# Fitting a nanobody to a strand edge of an Azospirillum OmpA family protein

An exposed β-strand edge poses two chemical problems at once: its backbone needs precisely aligned hydrogen-bond partners, while the nonpolar side chains around it need a surface to pack against. The site on this target, an OmpA family protein from Azospirillum, combined such a strand with a helix and neighboring loops.

Target sequence: MELLTVLFDGTATALPEPAQTRLDTIAERMNANPQLRLQIRSYASGTPETAREARQLSLARALAVRERLGTAGIASTRVDIRAMGMEAAGGAPDRLDVEFLNQ

Starting nanobody: QVQLQESGGGLVQAGGSLTLSCAVSGLTSDDATTGWFRQAPGKEREFVAAIRWSDGSTYYTDSVKGRFTISRDNAKNTVFLQMNSLKPEDTAVYYCAAIAAVNIKPPSKEKYYSYWGQGTQVTVSS

Co-folded model of the target and the binder:
Amino acid sequence: MELLTVLFDGTATALPEPAQTRLDTIAERMNANPQLRLQIRSYASGTPETAREARQLSLARALAVRERLGTAGIASTRVDIRAMGMEAAGGAPDRLDVEFLNQ
Amino acid sequence: QVQLQESGGGLVQAGGSLTLSCAVSGLTSDDATTGWFRQAPGKEREFVAAIRWSDGSTYYTDSVKGRFTISRDNAKNTVFLQMNSLKPEDTAVYYCAAIAAVNIKPPSKEKYYSYWGQGTQVTVSS
């Protein structure tokens, strides 16, 4: 069900160019199928002492994706954001996952 | 299901060359990155090299730069590691690994790789 996984470097929030291209393709599909909705789960590394900053960073990463989809015509109400911060139980701690919601 | 199968390992004299292959099946996304890791006896598994499928960008750990070359045959979904000027210190089990994720730079930490082969032994004798 995952459409796209993006890895981030360090504290970066900028989308890699290949991710921007993939999001444009996803947006074309969503524009053709108005019933499609997305969920974004985003993560950022940190320590227990920096957990709040990690959540804020993960949110910024997810908002970058929503902004790109918005410029491609996708209403923000079609995009559900889960900013998970440090809560990546296994897997890459600086990543973002995009998938269609099951409907 | 994604499967990775290494081949080409064996015994080679110091200064010699060897080519490892990794056949990748079940992974169809241009977002993939394939890499090689190795584990010497008594050591942690370490990054060797990676290639990003979308643009062919390559990365190497310092100890193999100039000696090893990673490449990919897009038509056959096969990734190669050409190993030249081999040293006894290169003796290890070599693992092929992959992840389907867009990145600015191929990851060098094993925890980012979701798919793994079984490994192939490379032994470099004096």

Numbering runs sequentially along each chain and follows no antibody scheme. The structures were computed, and the effects on binding, however reasonable they look, are only predictions.

At the start, the binder's CDR3 loop lay along the strand. Its Val102 made backbone hydrogen bonds with target Thr5 and Leu7 and rested against target Leu4, Pro16, Pro18 and Ala19. Binder Ala101, Asn103 and Pro107 gathered around target Leu7, while binder Lys111 and Tyr112 reached the target loop bearing Pro93. In CDR1, Asp31 formed a salt bridge with target Arg22.

## Round 1: Lys105→Asn, Pro106→Tyr and Tyr112→Ile

These three CDR3 replacements were computed to be strongly favorable and were carried forward. Neither Lys105 nor Pro106 had held a steady contact, whereas Asn105 hydrogen-bonded to target Asp9 and Tyr106 lay against it. Ile112 kept the tyrosine's contact with target Ala92 but exchanged target Pro93 for Leu7.

Nearby, binder Asn103 traded packing against target Leu7 for a hydrogen bond to its backbone, and took over target Pro16 from binder Val102 and Ile104. Val102 gained target Val6. An amide donor suits a carboxylate, and isoleucine suits leucine, but the credit belonged to the set.

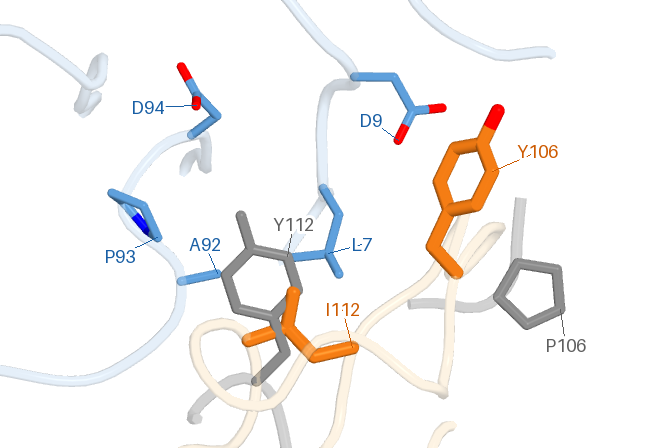
Tyr112→Ile and Pro106→Tyr, with old side chains gray, new ones orange, and target residues including Leu7, Asp9, Ala92 and Pro93 blue. Dashes in these pictures mark polar contacts in a single prediction; some don't hold up in repeat predictions, and the text doesn't count them.

## Round 2: Ala32→Gly, Glu110→Pro and Lys111→Glu

Against the best design so far, this combination was predicted to be very harmful. Ala32 in CDR1 and Glu110 in CDR3 had no stable target partners, and Lys111 only grazed target Gly91, Ala92 and Pro93. The variant could not be placed reliably. Proline may have strained CDR3, or the charge reversal at 111 may have unsettled it.

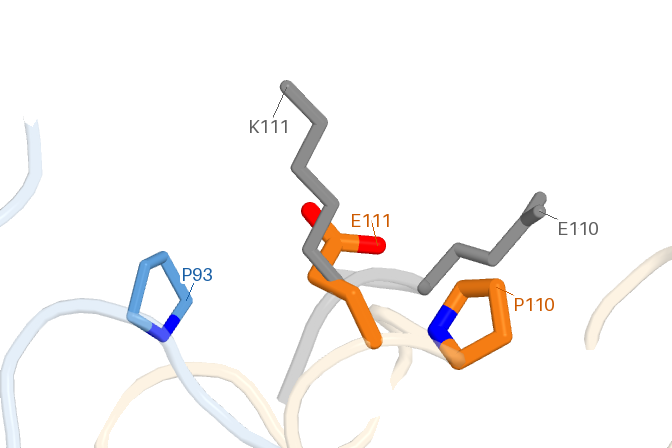
Lys111→Glu and Glu110→Pro with target Pro93.

## Round 3: Ser54→Asp and Lys111→Glu

The pair was computed to be highly unfavorable. Ser54, in CDR2, had made no lasting contact, yet again no dependable binding mode emerged. Both replacements added negative charge, and the recurrence of Glu111 cast suspicion on it without isolating it.

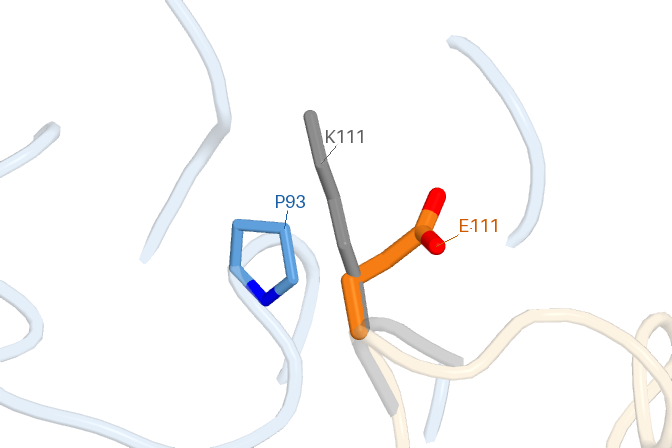
Lys111→Glu near target Pro93, with the variant laid onto the earlier design's pose.

## Round 4: Ser29→Gln and Ala100→Gln

The two glutamines were predicted to be harmless, leaving binding about unchanged, and were not kept. Position 29 in CDR1 still had no steady partner, and position 100 in CDR3 still only brushed target Thr5. Both apparently had room for a longer polar side chain.

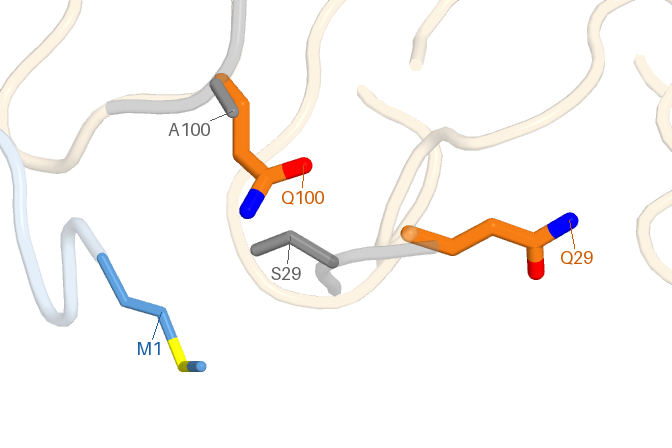
Ala100→Gln and Ser29→Gln with target Met1.

## Round 5: Ala101→Asn, Asn103→Ile and Ser114→Tyr

Together, these CDR3 replacements were predicted to be severely harmful. Ala101 had sat against target Thr5 and Leu7, Asn103 had bonded to the Leu7 backbone, and Ser114 had skimmed target Gly91. No trustworthy complex resulted. Asparagine may have crowded the strand, and the isoleucine side chain could offer no hydrogen bond.

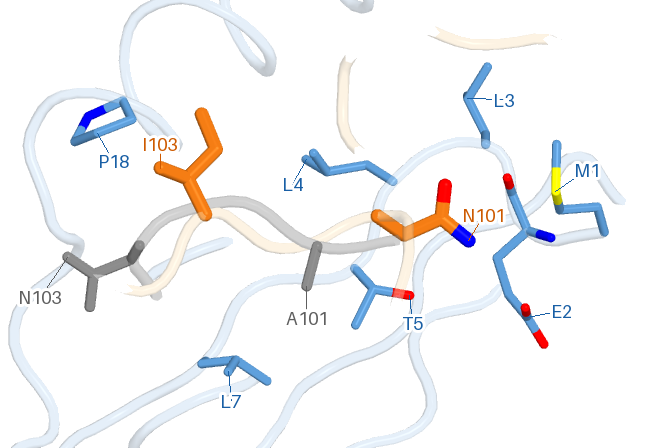
Asn103→Ile and Ala101→Asn, superimposed on the earlier pose, near target Leu4, Thr5, Leu7 and Pro18.

## Round 6: Val102→Thr and Tyr113→Asp

This pairing was computed to be strongly unfavorable. Val102 had nestled among target Leu4, Val6, Pro18 and Ala19, while Tyr113 lay at the fringe by target Gly91. The variant's position was uncertain. Threonine has nearly valine's shape, but would bring a hydroxyl into a nonpolar hollow, a plausible cost alongside the loss of the ring at 113.

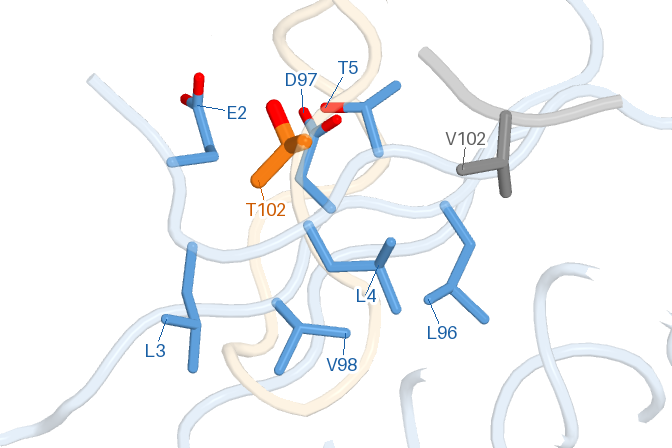
Val102→Thr, overlaid on the earlier pose, with target residues including Leu3, Leu4 and Thr5.

## Round 7: Ala32→Gly and Thr33→Ala

Trimming these two CDR1 side chains was predicted to be helpful, and the variant became the best design so far. Neither position touched the target steadily before or after, so contacts did not explain the gain. Smaller residues may have let the loops settle more comfortably. Gly32 had also appeared in round 2, which suggested that its companions caused that loss.

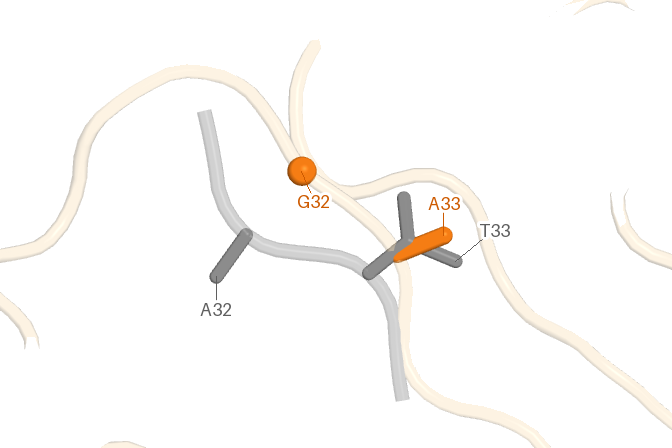
Ala32→Gly and Thr33→Ala, with no target residue close enough to be drawn.

## Round 8: Val102→Tyr, Lys111→Leu and Ile112→Phe

Compared with the round 7 design, the trio was computed to be very unfavorable. Val102 had fitted between the target's strand and helix, and Ile112 between target Leu7 and Ala92, with Lys111 at the margin. The variant found no convincing placement, perhaps because aromatic rings were too bulky for those spaces.

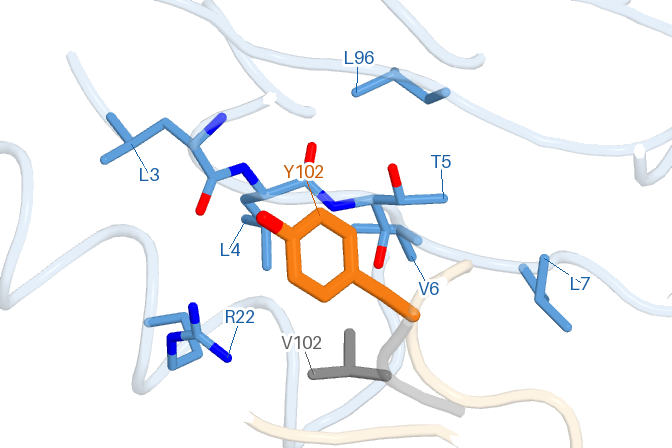
Val102→Tyr, laid onto the earlier pose, near target Leu4, Val6, Leu7 and Arg22.

## Round 9: Asn105→Arg and Ile112→Tyr

These replacements were predicted to be markedly harmful. Arg105 touched target Asp9 without asparagine's hydrogen bond, and binder Tyr106 lost its hold on that residue. The restored Tyr112 met target Ala92 and Pro93 but left Leu7. Several contacts gained in round 1 were thus undone, which probably explained the loss.

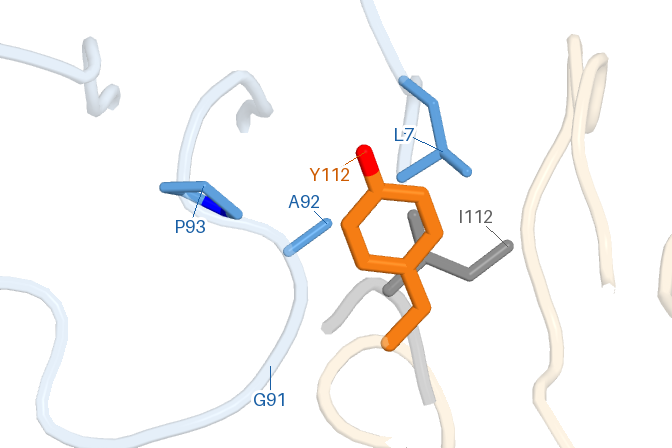
Ile112→Tyr with target Leu7, Gly91, Ala92 and Pro93.

## Round 10: Val102→Ile and Ile112→Tyr

The effect of this pair was computed to be sharply unfavorable. Ile102 preserved both backbone hydrogen bonds, but lost target Val6 and reached target Arg22. Tyr112 retained target Leu7 and Ala92 this time, yet binder Tyr106 again parted from target Asp9. The larger side chains may have nudged the loop out of its close fit.

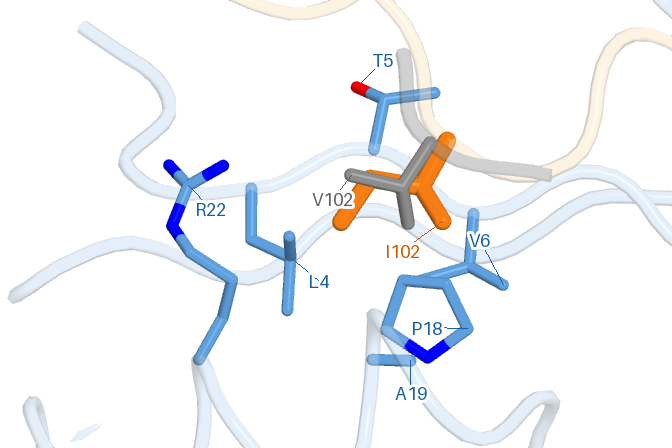
Val102→Ile among target Leu4, Thr5, Val6, Pro18, Ala19 and Arg22.

## Round 11: Val102→Ile and Pro restored by Tyr106→Pro

This variant was predicted to be highly unfavorable. Ile102 kept the strand pairing and touched target Arg22, but gave up target Val6 and Ala19. Pro106 made no steady contact, and binder Asn105 lost its hydrogen bond to target Asp9, suggesting that residue 106 helped position its neighbor.

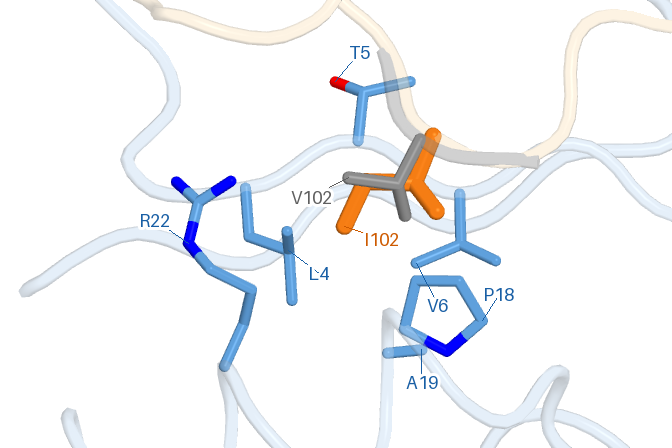
Val102→Ile beside target Leu4 through Val6, Pro18, Ala19 and Arg22.

## Round 12: Asp30→Thr, Ile99→Val and Ala101→Ile

The three replacements were predicted to be very harmful. Asp30 in CDR1 had lacked a regular partner, but Ile99 and Ala101 in CDR3 had both leaned on target Leu7. No reliable pose remained. Shortening one side chain and enlarging the other may have spoiled that fit, even though both stayed nonpolar.

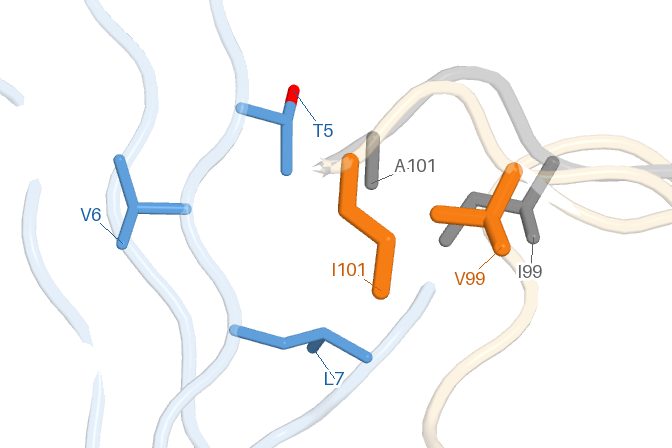
Ala101→Ile and Ile99→Val with target Thr5, Val6 and Leu7.

## Round 13: Val102→Ile, Asn105→Arg and Lys111→Glu

This set was computed to be strongly unfavorable. Arg105 formed a salt bridge with target Asp9, but binder Tyr106 lost its contact there, and Ile102 let go of target Val6 and Ala19. Glu111 grazed the target loop much as lysine had. The new charge pair apparently could not repay the lost packing.

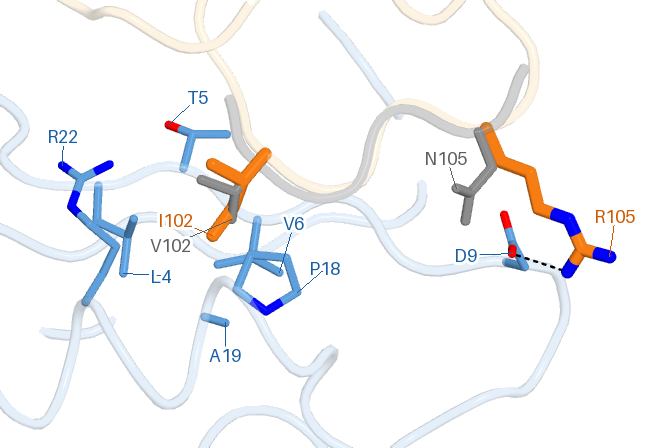
Val102→Ile and Asn105→Arg with target residues including Val6, Asp9, Pro18 and Ala19.

## Round 14: Ile99→Leu, Ala101→Asn and Ile112→Met

Changing these three positions was predicted to be severely harmful. All three original residues had touched target Leu7, and the variant had no well-defined position on the target. Altered branching and an added amide may have disrupted the nonpolar cradle around that leucine.

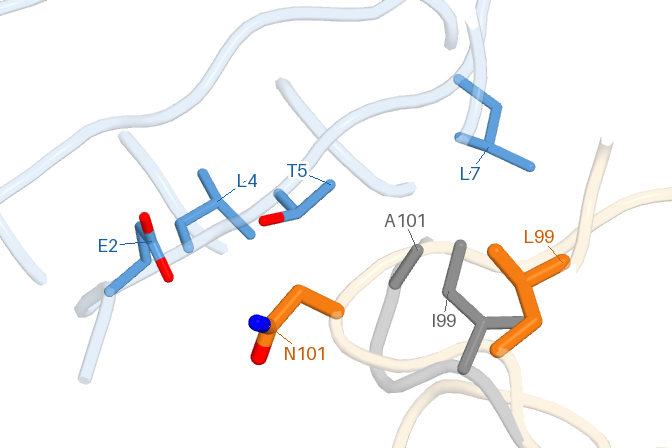
Ala101→Asn and Ile99→Leu, superimposed on the earlier pose, with target Glu2, Leu4, Thr5 and Leu7.

## Round 15: Tyr106→Trp, Lys111→Arg and Ile112→Val

These conservative replacements were computed to be very unfavorable. The pose shifted, with Trp106 covering target Phe8 as well as Asp9, and Arg111 making a backbone hydrogen bond with target Ala92 and resting on Pro93. The shorter Val112, however, scarcely reached target Leu7 and Ala92. That looser packing may have outweighed the additions.

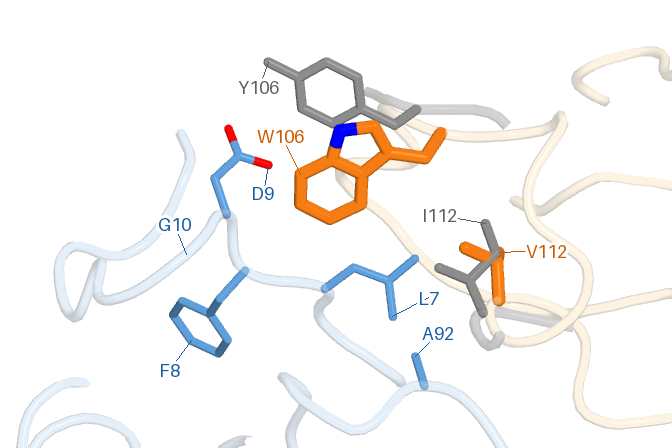
Tyr106→Trp and Ile112→Val with target Leu7, Phe8, Asp9, Gly10 and Ala92.

## Round 16: Val102→Ile, Asn105→Arg and Lys111→Arg

The combination was predicted to be highly harmful. Arg105 formed a salt bridge with target Asp9, and the Arg111 backbone bonded to that of target Ala92. As in round 13, though, Ile102 lost target Val6 and Ala19, and binder Tyr106 left target Asp9. Added polar bonds again seemed a poor exchange for fit.

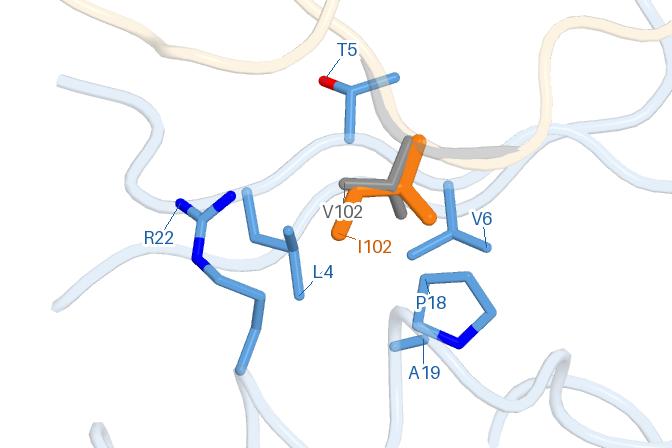
Val102→Ile with target Leu4, Thr5, Val6, Pro18, Ala19 and Arg22.

## Round 17: Tyr113→Trp and Ser114→Thr

Enlarging these two residues at the end of CDR3 was computed to be strongly unfavorable. Each lost only a glancing contact with target Gly91, too little to explain so large an effect. They may have mattered more for supporting the loop.

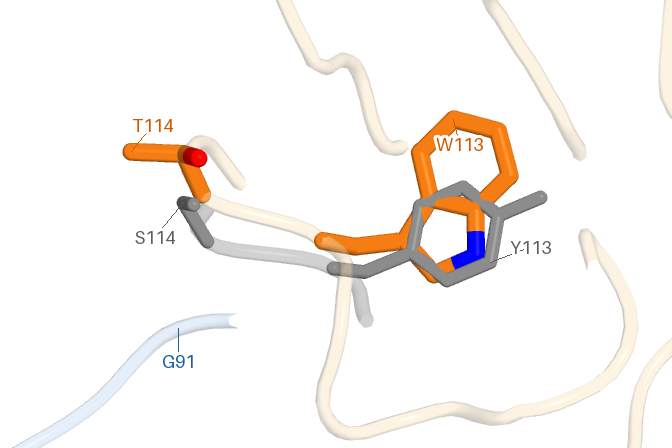
Tyr113→Trp and Ser114→Thr with target Gly91.

## Round 18: Gly32→Ala, Ile112→Tyr and Ser114→Ala

Taken together, the replacements were predicted to be very harmful. Ile112 had bridged target Leu7 and Ala92, Ser114 had brushed target Gly91, and Gly32 had no steady contact. The complex could no longer be modelled with confidence, perhaps because parts of both earlier gains were reversed.

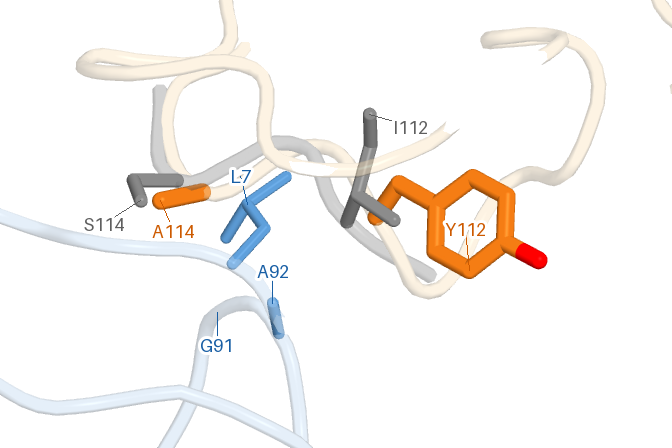
Ile112→Tyr and Ser114→Ala, overlaid on the earlier pose, with target Leu7, Gly91 and Ala92.

## The best design and what this target wants

The round 7 design was the best overall, carrying Ala32→Gly, Thr33→Ala, Lys105→Asn, Pro106→Tyr and Tyr112→Ile. It was computed to be far more favorable than the start, with a confidently modelled interface.

Final sequence: QVQLQESGGGLVQAGGSLTLSCAVSGLTSDDGATGWFRQAPGKEREFVAAIRWSDGSTYYTDSVKGRFTISRDNAKNTVFLQMNSLKPEDTAVYYCAAIAAVNINYPSKEKIYSYWGQGTQVTVSS

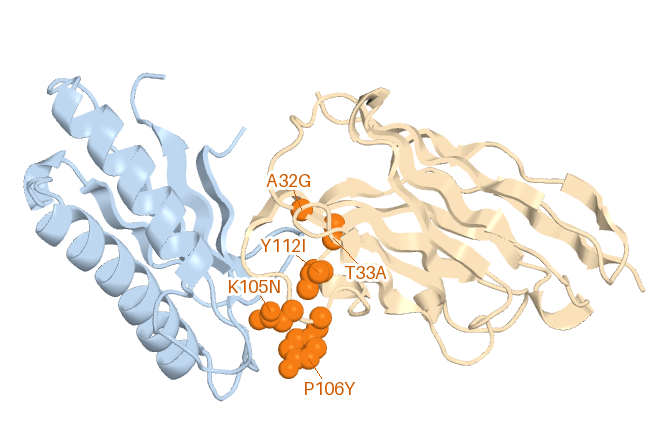
The whole final complex, with the target pale blue, the binder pale orange, and side chains that differ from the start as orange spheres.

The predictions favored a CDR3 that paired with the target strand through the Val102 backbone and an Asn103 hydrogen bond, with valine filling the hollow formed by target Leu4, Val6, Pro18 and Ala19. Around target Leu7 they favored aliphatic side chains: binder Ile99, Ile104, Ile112 and the small Ala101. Target Asp9 was best served by an amide at binder position 105 and tyrosine at 106. In CDR1, small residues at 32 and 33 were preferred, beside the Asp31 salt bridge to target Arg22, whose importance was never tested.

The predictions argued against larger or polar residues at binder positions 101 and 102, arginine at 105, glutamate at 111, and departures from isoleucine at 112 or tyrosine at 113. Because replacements always came in groups, these warnings remain inferences. Overall, close packing along the strand was favored over extra bulk or a new salt bridge.